The target is gamma-glutamylcyclotransferase from Paracoccaceae.

Target sequence: MARFYFAYGSNLLTERLAARCPGARLVGGAWLADHVVAFAKRGWMDGSGKATVLPRPGAVAPGVVYELAEGEFATLDAIEGVGRGCDRIDGVQVGAWRASLYVATAPETGCRPFDWYKALILAGAAQHGLDPAGFASLRAAPHDVDRDATRTGRIAALEALRAAGFHDWESLLA

Starting binder, our first reference: VILFFSDDDGDLTIELILALVYAYNQGYIDDDELKGQARKLIKKKKLDKDQAKAFMRKLAAWVGD

Computed backbone of the complex, before any changes:
């Protein structure tokens, strides 16, 4: 049975997801009804805001659906921190697909993403030709400039952005 | 009819990477500790230069959002 994953955050960028889940296959663009994407999941190690969906009647959360290979949901569960501030929700109708997605269990206001994290989302949206209007809120959200060139998460993000051809990734934030 | 099983050094490496990533993503270790533990594993497993680079790349890719 195929296992579908709805990505609405940093995993929108296919090269980012492929580095985590090399067997993943892009299915297509989709949206989650009655939700909005916000930087409301506080990162445990750096305090930065990560993407989650929040209930919002009448809104849509844009994203893409991937089909994951066997075992790759276990990998994503570990990466997303399932059981500690995040849960995987299965069997959710997203467009034509029943998919799994990850949701913050204790969302917070006032978090700001790092610049490179926001860039991953905007690059992914551009890569898949997703409607820019669906990302206007995220683009406008304030972010912190991360100057730590040795941060493991930043290094990985820039590697994925470069692999996707976004060599001037900072321009995505303008 | 051919049956394939995936049980090799790659699977053990994946488990070790997942354990480190879990500890980091839960806040039990910081970024410097993560890198230090990764280097210790590279040395213990006697990974050559190319293997060590691949290990660090995979580790970095699995650091959580």

Every structure and binding effect described here was computed, not measured.

## Step 1: positions 25 and 31

We begin with Asn25Gln/Asp31Ala, where the predicted verdict was a large loss. In the reference, Asn25 on the binder's first helix hydrogen-bonded to the backbone of target Ala78 and Ile79. Asp31, on the second helix, bonded to both backbone and side chain of target Thr152. Glutamine reaches farther, and alanine's side chain cannot hydrogen-bond. The variant had no reliable bound pose, so either change could have been responsible.

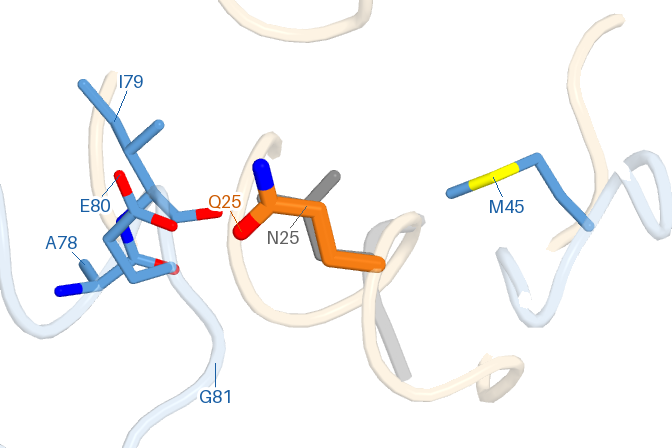
Asn25Gln overlaid on the reference pose near target Ala78 and Ile79, with the old side chain gray, the new one orange and target residues blue. Throughout, dashed lines are the polar contacts of just the one model drawn; the discussion ignores those that don't recur across predictions.

## Step 2: positions 18, 31 and 60

With Leu18Met/Asp31Thr/Ala60Leu, predicted binding went down sharply. Leu18 had only grazed target Ala78, and Ala60, on the third helix, lay lightly against target Thr152 and Ala156. No convincing complex emerged. Threonine may not replace aspartate's carboxylate, or leucine may have crowded position 60.

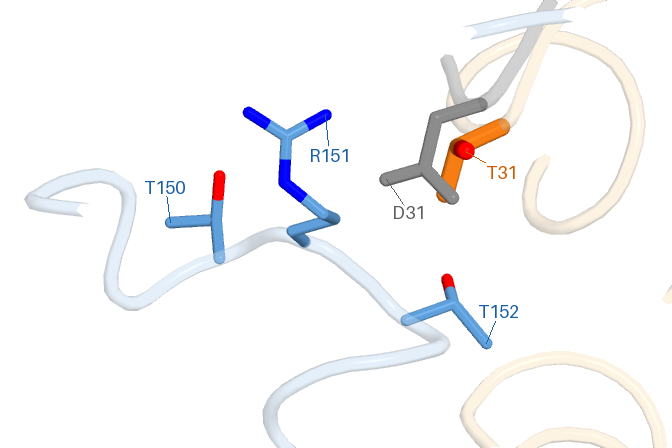
Asp31Thr overlaid on the reference pose beside target Thr150, Arg151 and Thr152.

## Step 3: positions 18 and 60

The sequence containing Leu18Ile/Ala60Ser was predicted to bind more loosely. Its placement was uncertain, even with Asp31 intact, and the faint original contacts explain little. Isoleucine and serine both favor helices less than the residues they replaced, which may have mattered.

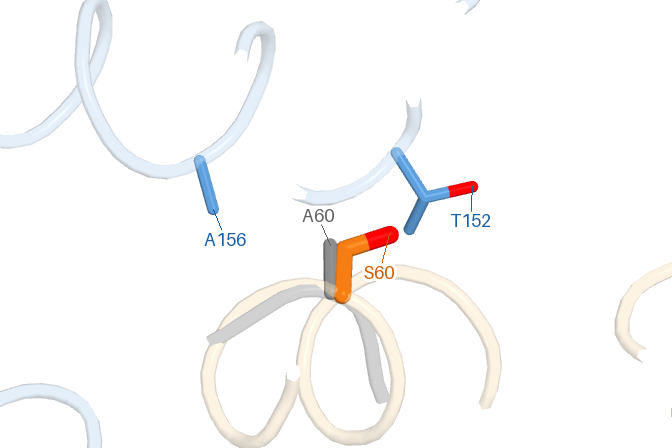
Ala60Ser beside target Thr152 and Ala156.

## Step 4: positions 25 and 31

Under Asn25Arg/Asp31Phe, modelled binding was far worse. Both short polar side chains gave way to bulky ones, and no dependable pose remained. Phenylalanine cannot reproduce the bonds to target Thr152, while arginine may be too long for asparagine's place beside the target backbone.

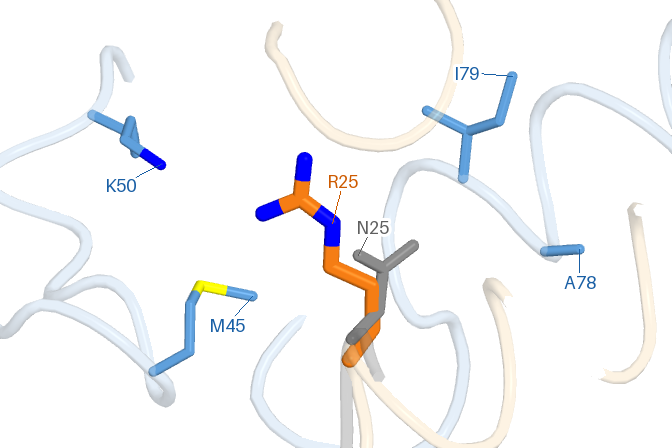
Asn25Arg overlaid on the reference pose near target Lys50, Ala78 and Ile79.

## Step 5: positions 31, 63 and 64

Introducing Asp31Glu/Val63Leu/Gly64Thr decreased predicted affinity. In the binder's tail, Val63 had packed against target Thr152 and bonded through its backbone to target Arg20. Gly64 had skimmed target Arg20, Lys50 and Ile79. Glutamate kept the charge at 31, but all three side chains grew, and the unresolved pose left the cause open.

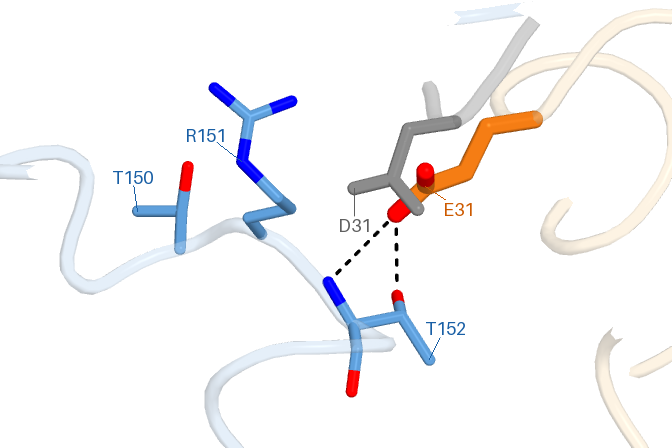
Asp31Glu beside target Thr150, Arg151 and Thr152.

## Step 6: positions 31, 35 and 61

The Asp31Glu/Lys35Glu/Ala61Thr variant was expected to bind less tightly than the reference. Lys35 had hydrogen-bonded to the backbone of target Thr150. Ala61 had rested on target Ala19, its backbone bonded to target Arg20. The new arrangement was unclear, but notice that glutamate cannot donate a hydrogen bond as lysine does.

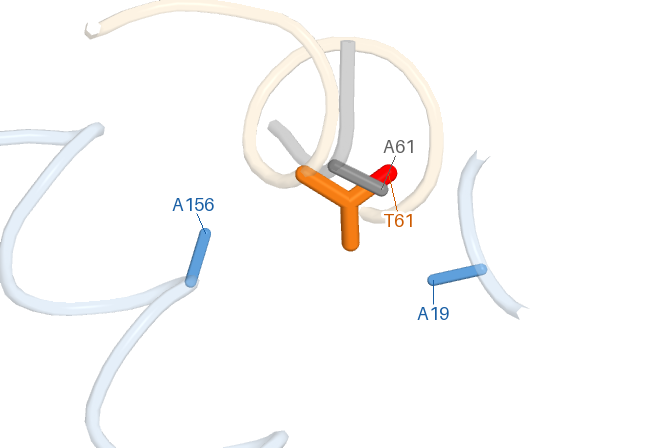
Ala61Thr near target Ala19 and Ala156.

## Step 7: positions 22 and 35

For Tyr22Phe/Lys35Arg, the predicted verdict was a loss. These were conservative changes: Tyr22, on the first helix, had no stable target contact, and arginine kept the positive charge at 35. Yet the binder found no trustworthy pose. Arginine's broader tip might suit the target Thr150 backbone less well, though the contacts do not settle it.

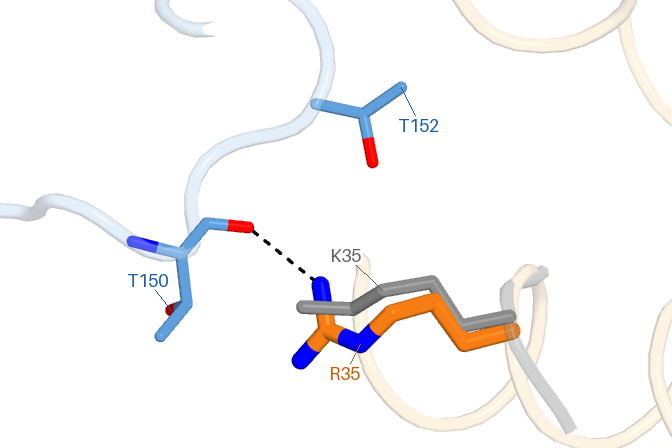
Lys35Arg beside target Thr150 and Thr152.

## Step 8: positions 61 and 63

With Ala61Asp/Val63Gln, computed binding fell steeply. Both original side chains had supplied nonpolar packing, against target Ala19 and Thr152 respectively. Burying polar groups there would mean stripping away their water, a plausible cost, although there was no credible pose to confirm it.

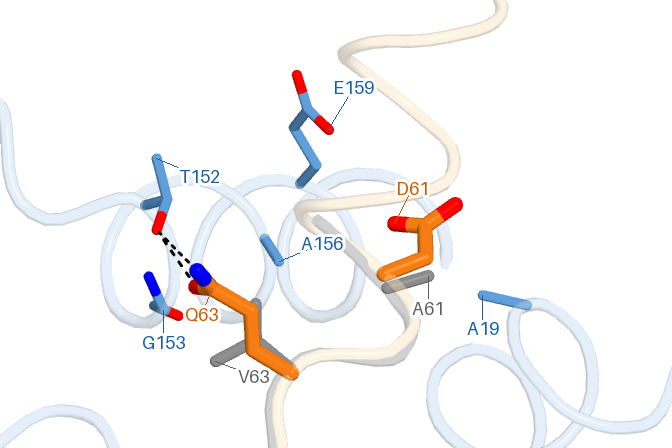
Val63Gln and Ala61Asp near target Ala19, Thr152 and Glu159.

## Step 9: positions 28, 34 and 64

The sequence containing Tyr28Met/Leu34Ala/Gly64Ala bound more loosely in the prediction. Tyr28, in the loop after the first helix, had hydrogen-bonded to target Arg84, and Leu34 had packed against target Thr152. Methionine lacks the hydroxyl, alanine at 34 offers less surface, and replacing glycine restricts the tail. With the pose in doubt, these effects could not be separated.

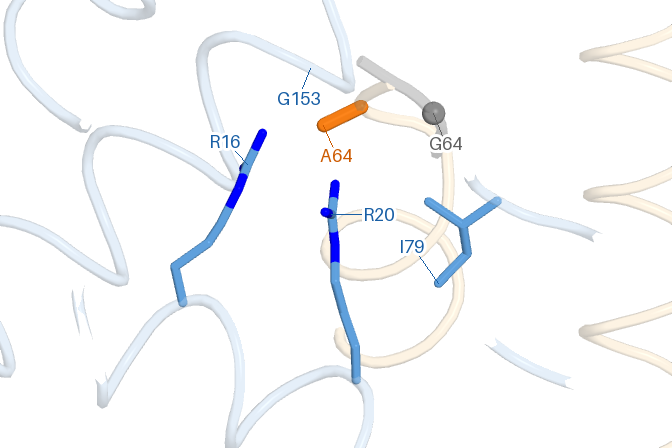
Gly64Ala near target Arg16, Arg20 and Ile79.

## Step 10: positions 34 and 65

Under Leu34His/Asp65Tyr, predicted binding was much worse. Asp65, the binder's last residue, had formed salt bridges with target Arg16 and Arg20, hydrogen-bonded to target Ser10 and packed against target Tyr117, despite the like charge of target Glu80 nearby. No firm pose survived. Tyrosine may have been too bulky for that pocket, or histidine too polar to pack as leucine had.

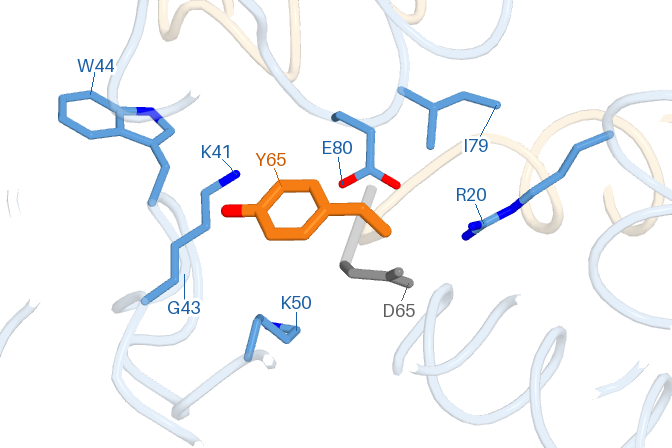
Asp65Tyr among target Arg20, Lys41, Lys50 and Glu80.

## Step 11: positions 22 and 31

Introducing Tyr22His/Asp31Met lowered the expected affinity and left the binder's position uncertain. Histidine kept a ring at a position without a lasting contact. Methionine removed the carboxylate that bonded to target Thr152, the easier explanation, though Asp31 had never been changed alone.

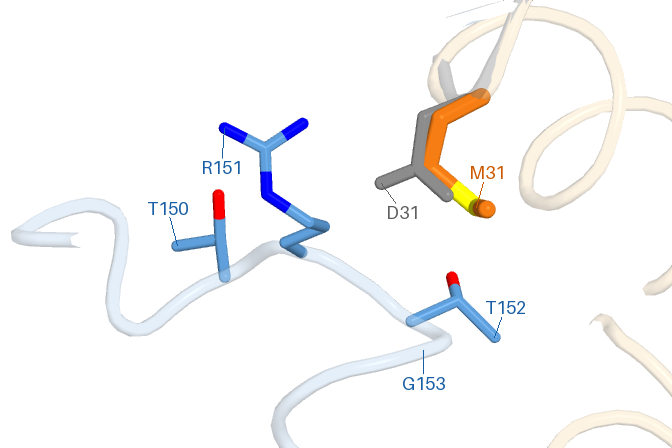
Asp31Met overlaid on the reference pose near target Thr150, Thr152 and Gly153.

## Step 12: positions 24, 25 and 31

The Tyr24Phe/Asn25Arg/Asp31Tyr variant was predicted to bind far less tightly than the reference. Tyr24 had packed against target Met45, something phenylalanine could also do. The other changes echoed step 4, with arginine at 25 and a ring at 31, and again no reliable complex formed. That pairing seems the likelier cause.

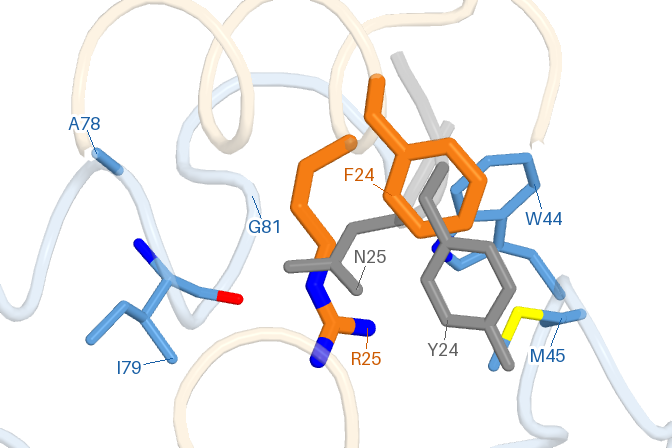
Asn25Arg and Tyr24Phe near target Met45, Ala78 and Ile79.

## Step 13: positions 34 and 61

For Leu34Met/Ala61Ile, the predicted verdict was roughly neutral, so the reference stayed. Met34 packed against target Thr152 as leucine had. Ile61 kept the contact with target Ala19 and the backbone bond to target Arg20, and also packed against that arginine. Both positions apparently accepted other hydrophobic side chains, suggesting that size alone had not been the trouble with threonine or aspartate at 61.

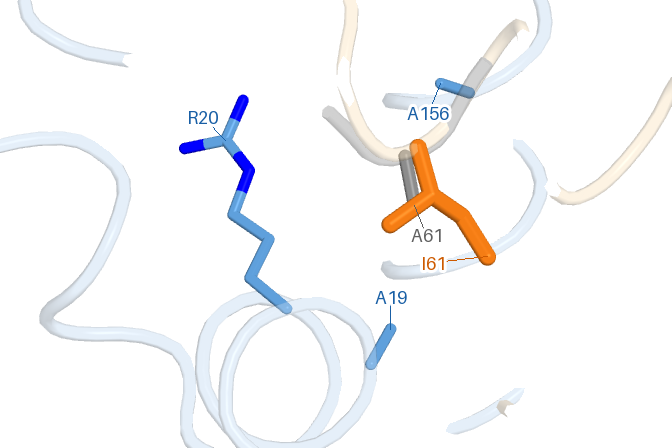
Ala61Ile beside target Ala19, Arg20 and Ala156.

## Step 14: positions 14, 22 and 62

With Ile14Met/Tyr22Gly/Trp62Met, predicted binding went up substantially, and this became the reference. Position 14 had no stable target contact before or after. Gly22 now brushed target Ala78. Met62, at the end of the third helix, packed against target Arg20, Thr75 and Ile79, just as tryptophan had.

Now look at the unchanged binder residues. Leu18 gained packing against target Thr75, while Gln26 packed against target Gly81 and hydrogen-bonded to the backbone of target Val82. Tyr28 lost its bond to target Arg84. Removing the large rings may have let the first helix settle closer, but no single change can take the credit.

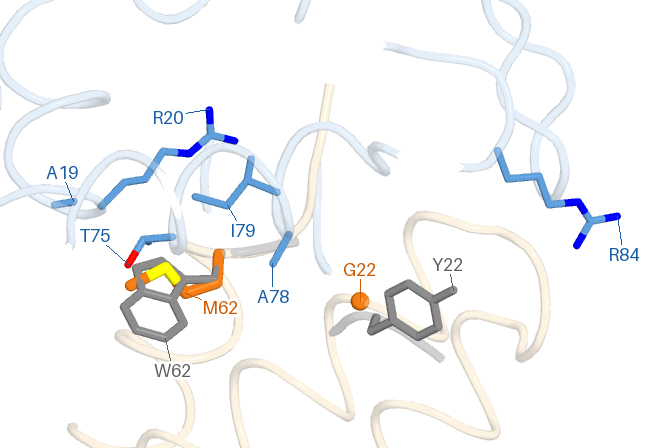
Trp62Met and Tyr22Gly near target Arg20, Thr75, Ala78 and Ile79.

## Step 15: positions 24 and 64

The sequence containing Tyr24Phe/Gly64Thr was predicted to bind about as tightly as the new reference and was not kept. Phe24 packed against target Met45, where tyrosine no longer made steady contact, and Thr64 hydrogen-bonded to the backbone of target Ile79. Binder Lys35, Ala60 and Asp65 also gained contacts. However, Asn25 lost its bonds to the target backbone, and Leu18 its packing on target Thr75. The gains and losses seem to have cancelled.

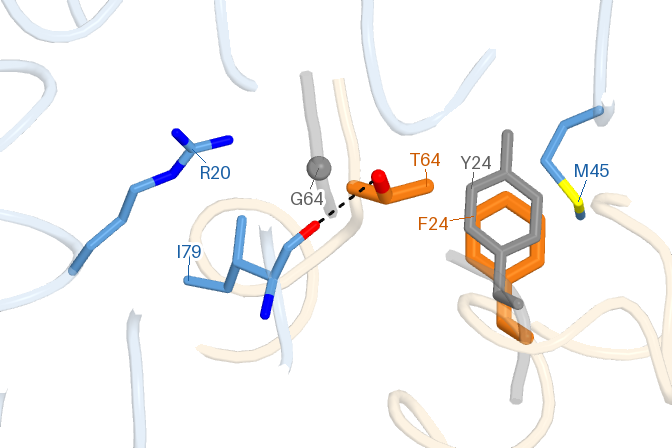
Gly64Thr and Tyr24Phe near target Arg20, Met45 and Ile79.

## Step 16: positions 37 and 65

Under Gln37Lys/Asp65Pro, modelled binding was better, and both changes were carried forward. Position 37, on the second helix, made no steady target contact either way. Pro65 gave up aspartate's salt bridges, its packing on target Tyr117 and a backbone bond to target Lys41. Instead it packed against target Lys50 and bonded through its backbone to target Ser10, Arg16 and Arg20.

Why might that help? The chain's terminal carboxylate could still serve the arginines, while proline stiffened the end and removed an acidic side chain near target Glu80. That is an inference, and Lys37 may have contributed too.

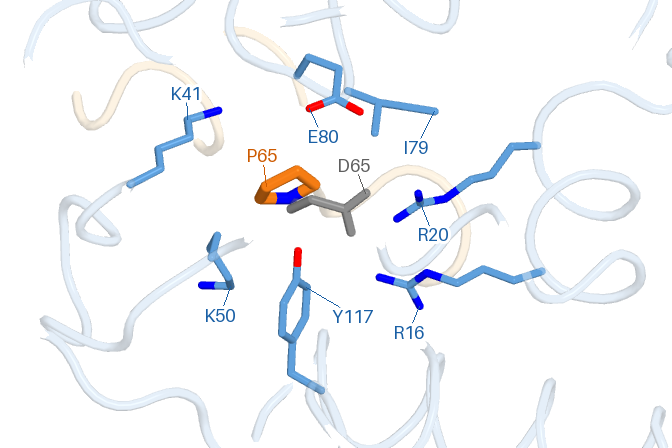
Asp65Pro among target Arg16, Arg20, Lys50 and Glu80.

## Step 17: positions 58 and 62

Introducing Lys58Arg/Met62Leu left predicted affinity about unchanged, so the reference stood. On the third helix, Lys58 had made no lasting contact, whereas arginine bonded to the backbone of target Ala19 and Arg20 and packed against target Pro22. Leu62 kept target Arg20 and Ile79 but lost Thr75. Binder Leu34 and Pro65 gained packing, but Pro65 lost its bond to target Arg20. Again, this looked like an even trade.

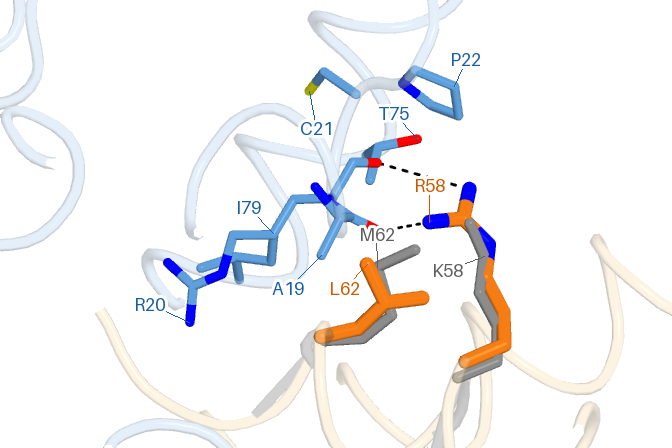
Met62Leu and Lys58Arg near target Ala19, Arg20, Pro22 and Ile79.

## Step 18: positions 22 and 27

The Gly22Met/Gly27Ile variant was expected to bind much less tightly than the reference. Gly22 had lain near target Ala78, and Gly27, in the loop, had grazed target Trp44, Met45 and Arg84. The variant could not be placed with confidence. Added bulk may have blocked close approach, or isoleucine may have resisted a turn that glycine allowed.

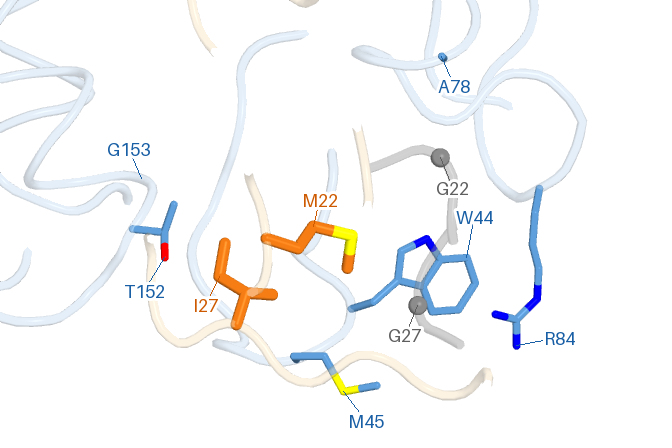
Gly27Ile and Gly22Met overlaid on the reference pose near target Trp44, Met45, Ala78 and Arg84.

## The best design

The step 16 design, carrying Ile14Met/Tyr22Gly/Gln37Lys/Trp62Met/Asp65Pro, finished best. It was predicted to bind far better than the start, with a confidently modelled interface.

Final sequence: VILFFSDDDGDLTMELILALVGAYNQGYIDDDELKGKARKLIKKKKLDKDQAKAFMRKLAAMVGP

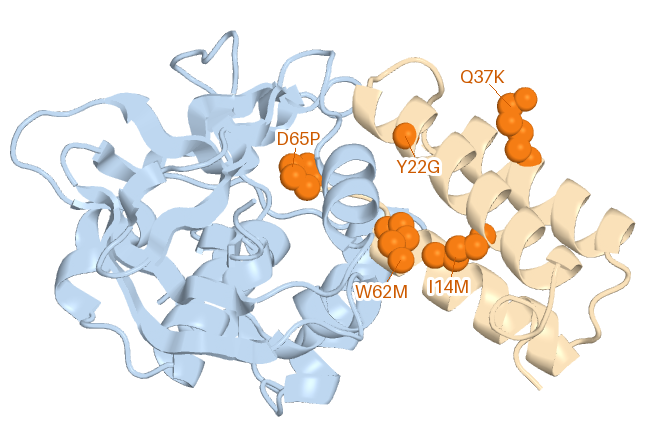
The final complex, with the target pale blue, the binder pale orange and side chains that differ from the start as orange spheres.

So what does this target want? Bearing in mind that changes always came in groups, the predictions favor three contact regions.

Around the end of the binder's first helix, they favor a short amide, Asn25, against the backbone of target Ala78 and Ile79, and Gln26 against target Gly81, Val82 and Arg84. Tyr28 and Asp30 add packing on target Arg84 and Met45, respectively, and glycine at 22 and 27 appears to leave useful room.

On the second helix, they favor the short carboxylate of Asp31 at target Thr152, with Lys35 donating a hydrogen bond to the backbone of target Thr150. Every variant that replaced either fared worse.

At the binder's C-terminal end, they favor nonpolar side chains: alanine or isoleucine at 61 against target Ala19, methionine or leucine at 62 against target Arg20 and Ile79, and Val63 against target Thr152. A terminal proline presents its backbone to target Ser10, Arg16 and Arg20.

The predictions argue against longer side chains at 25, bulk at 22, 27 or 65, and polar replacements at 34, 61 or 63. They also caution against adding a contact that costs an existing one.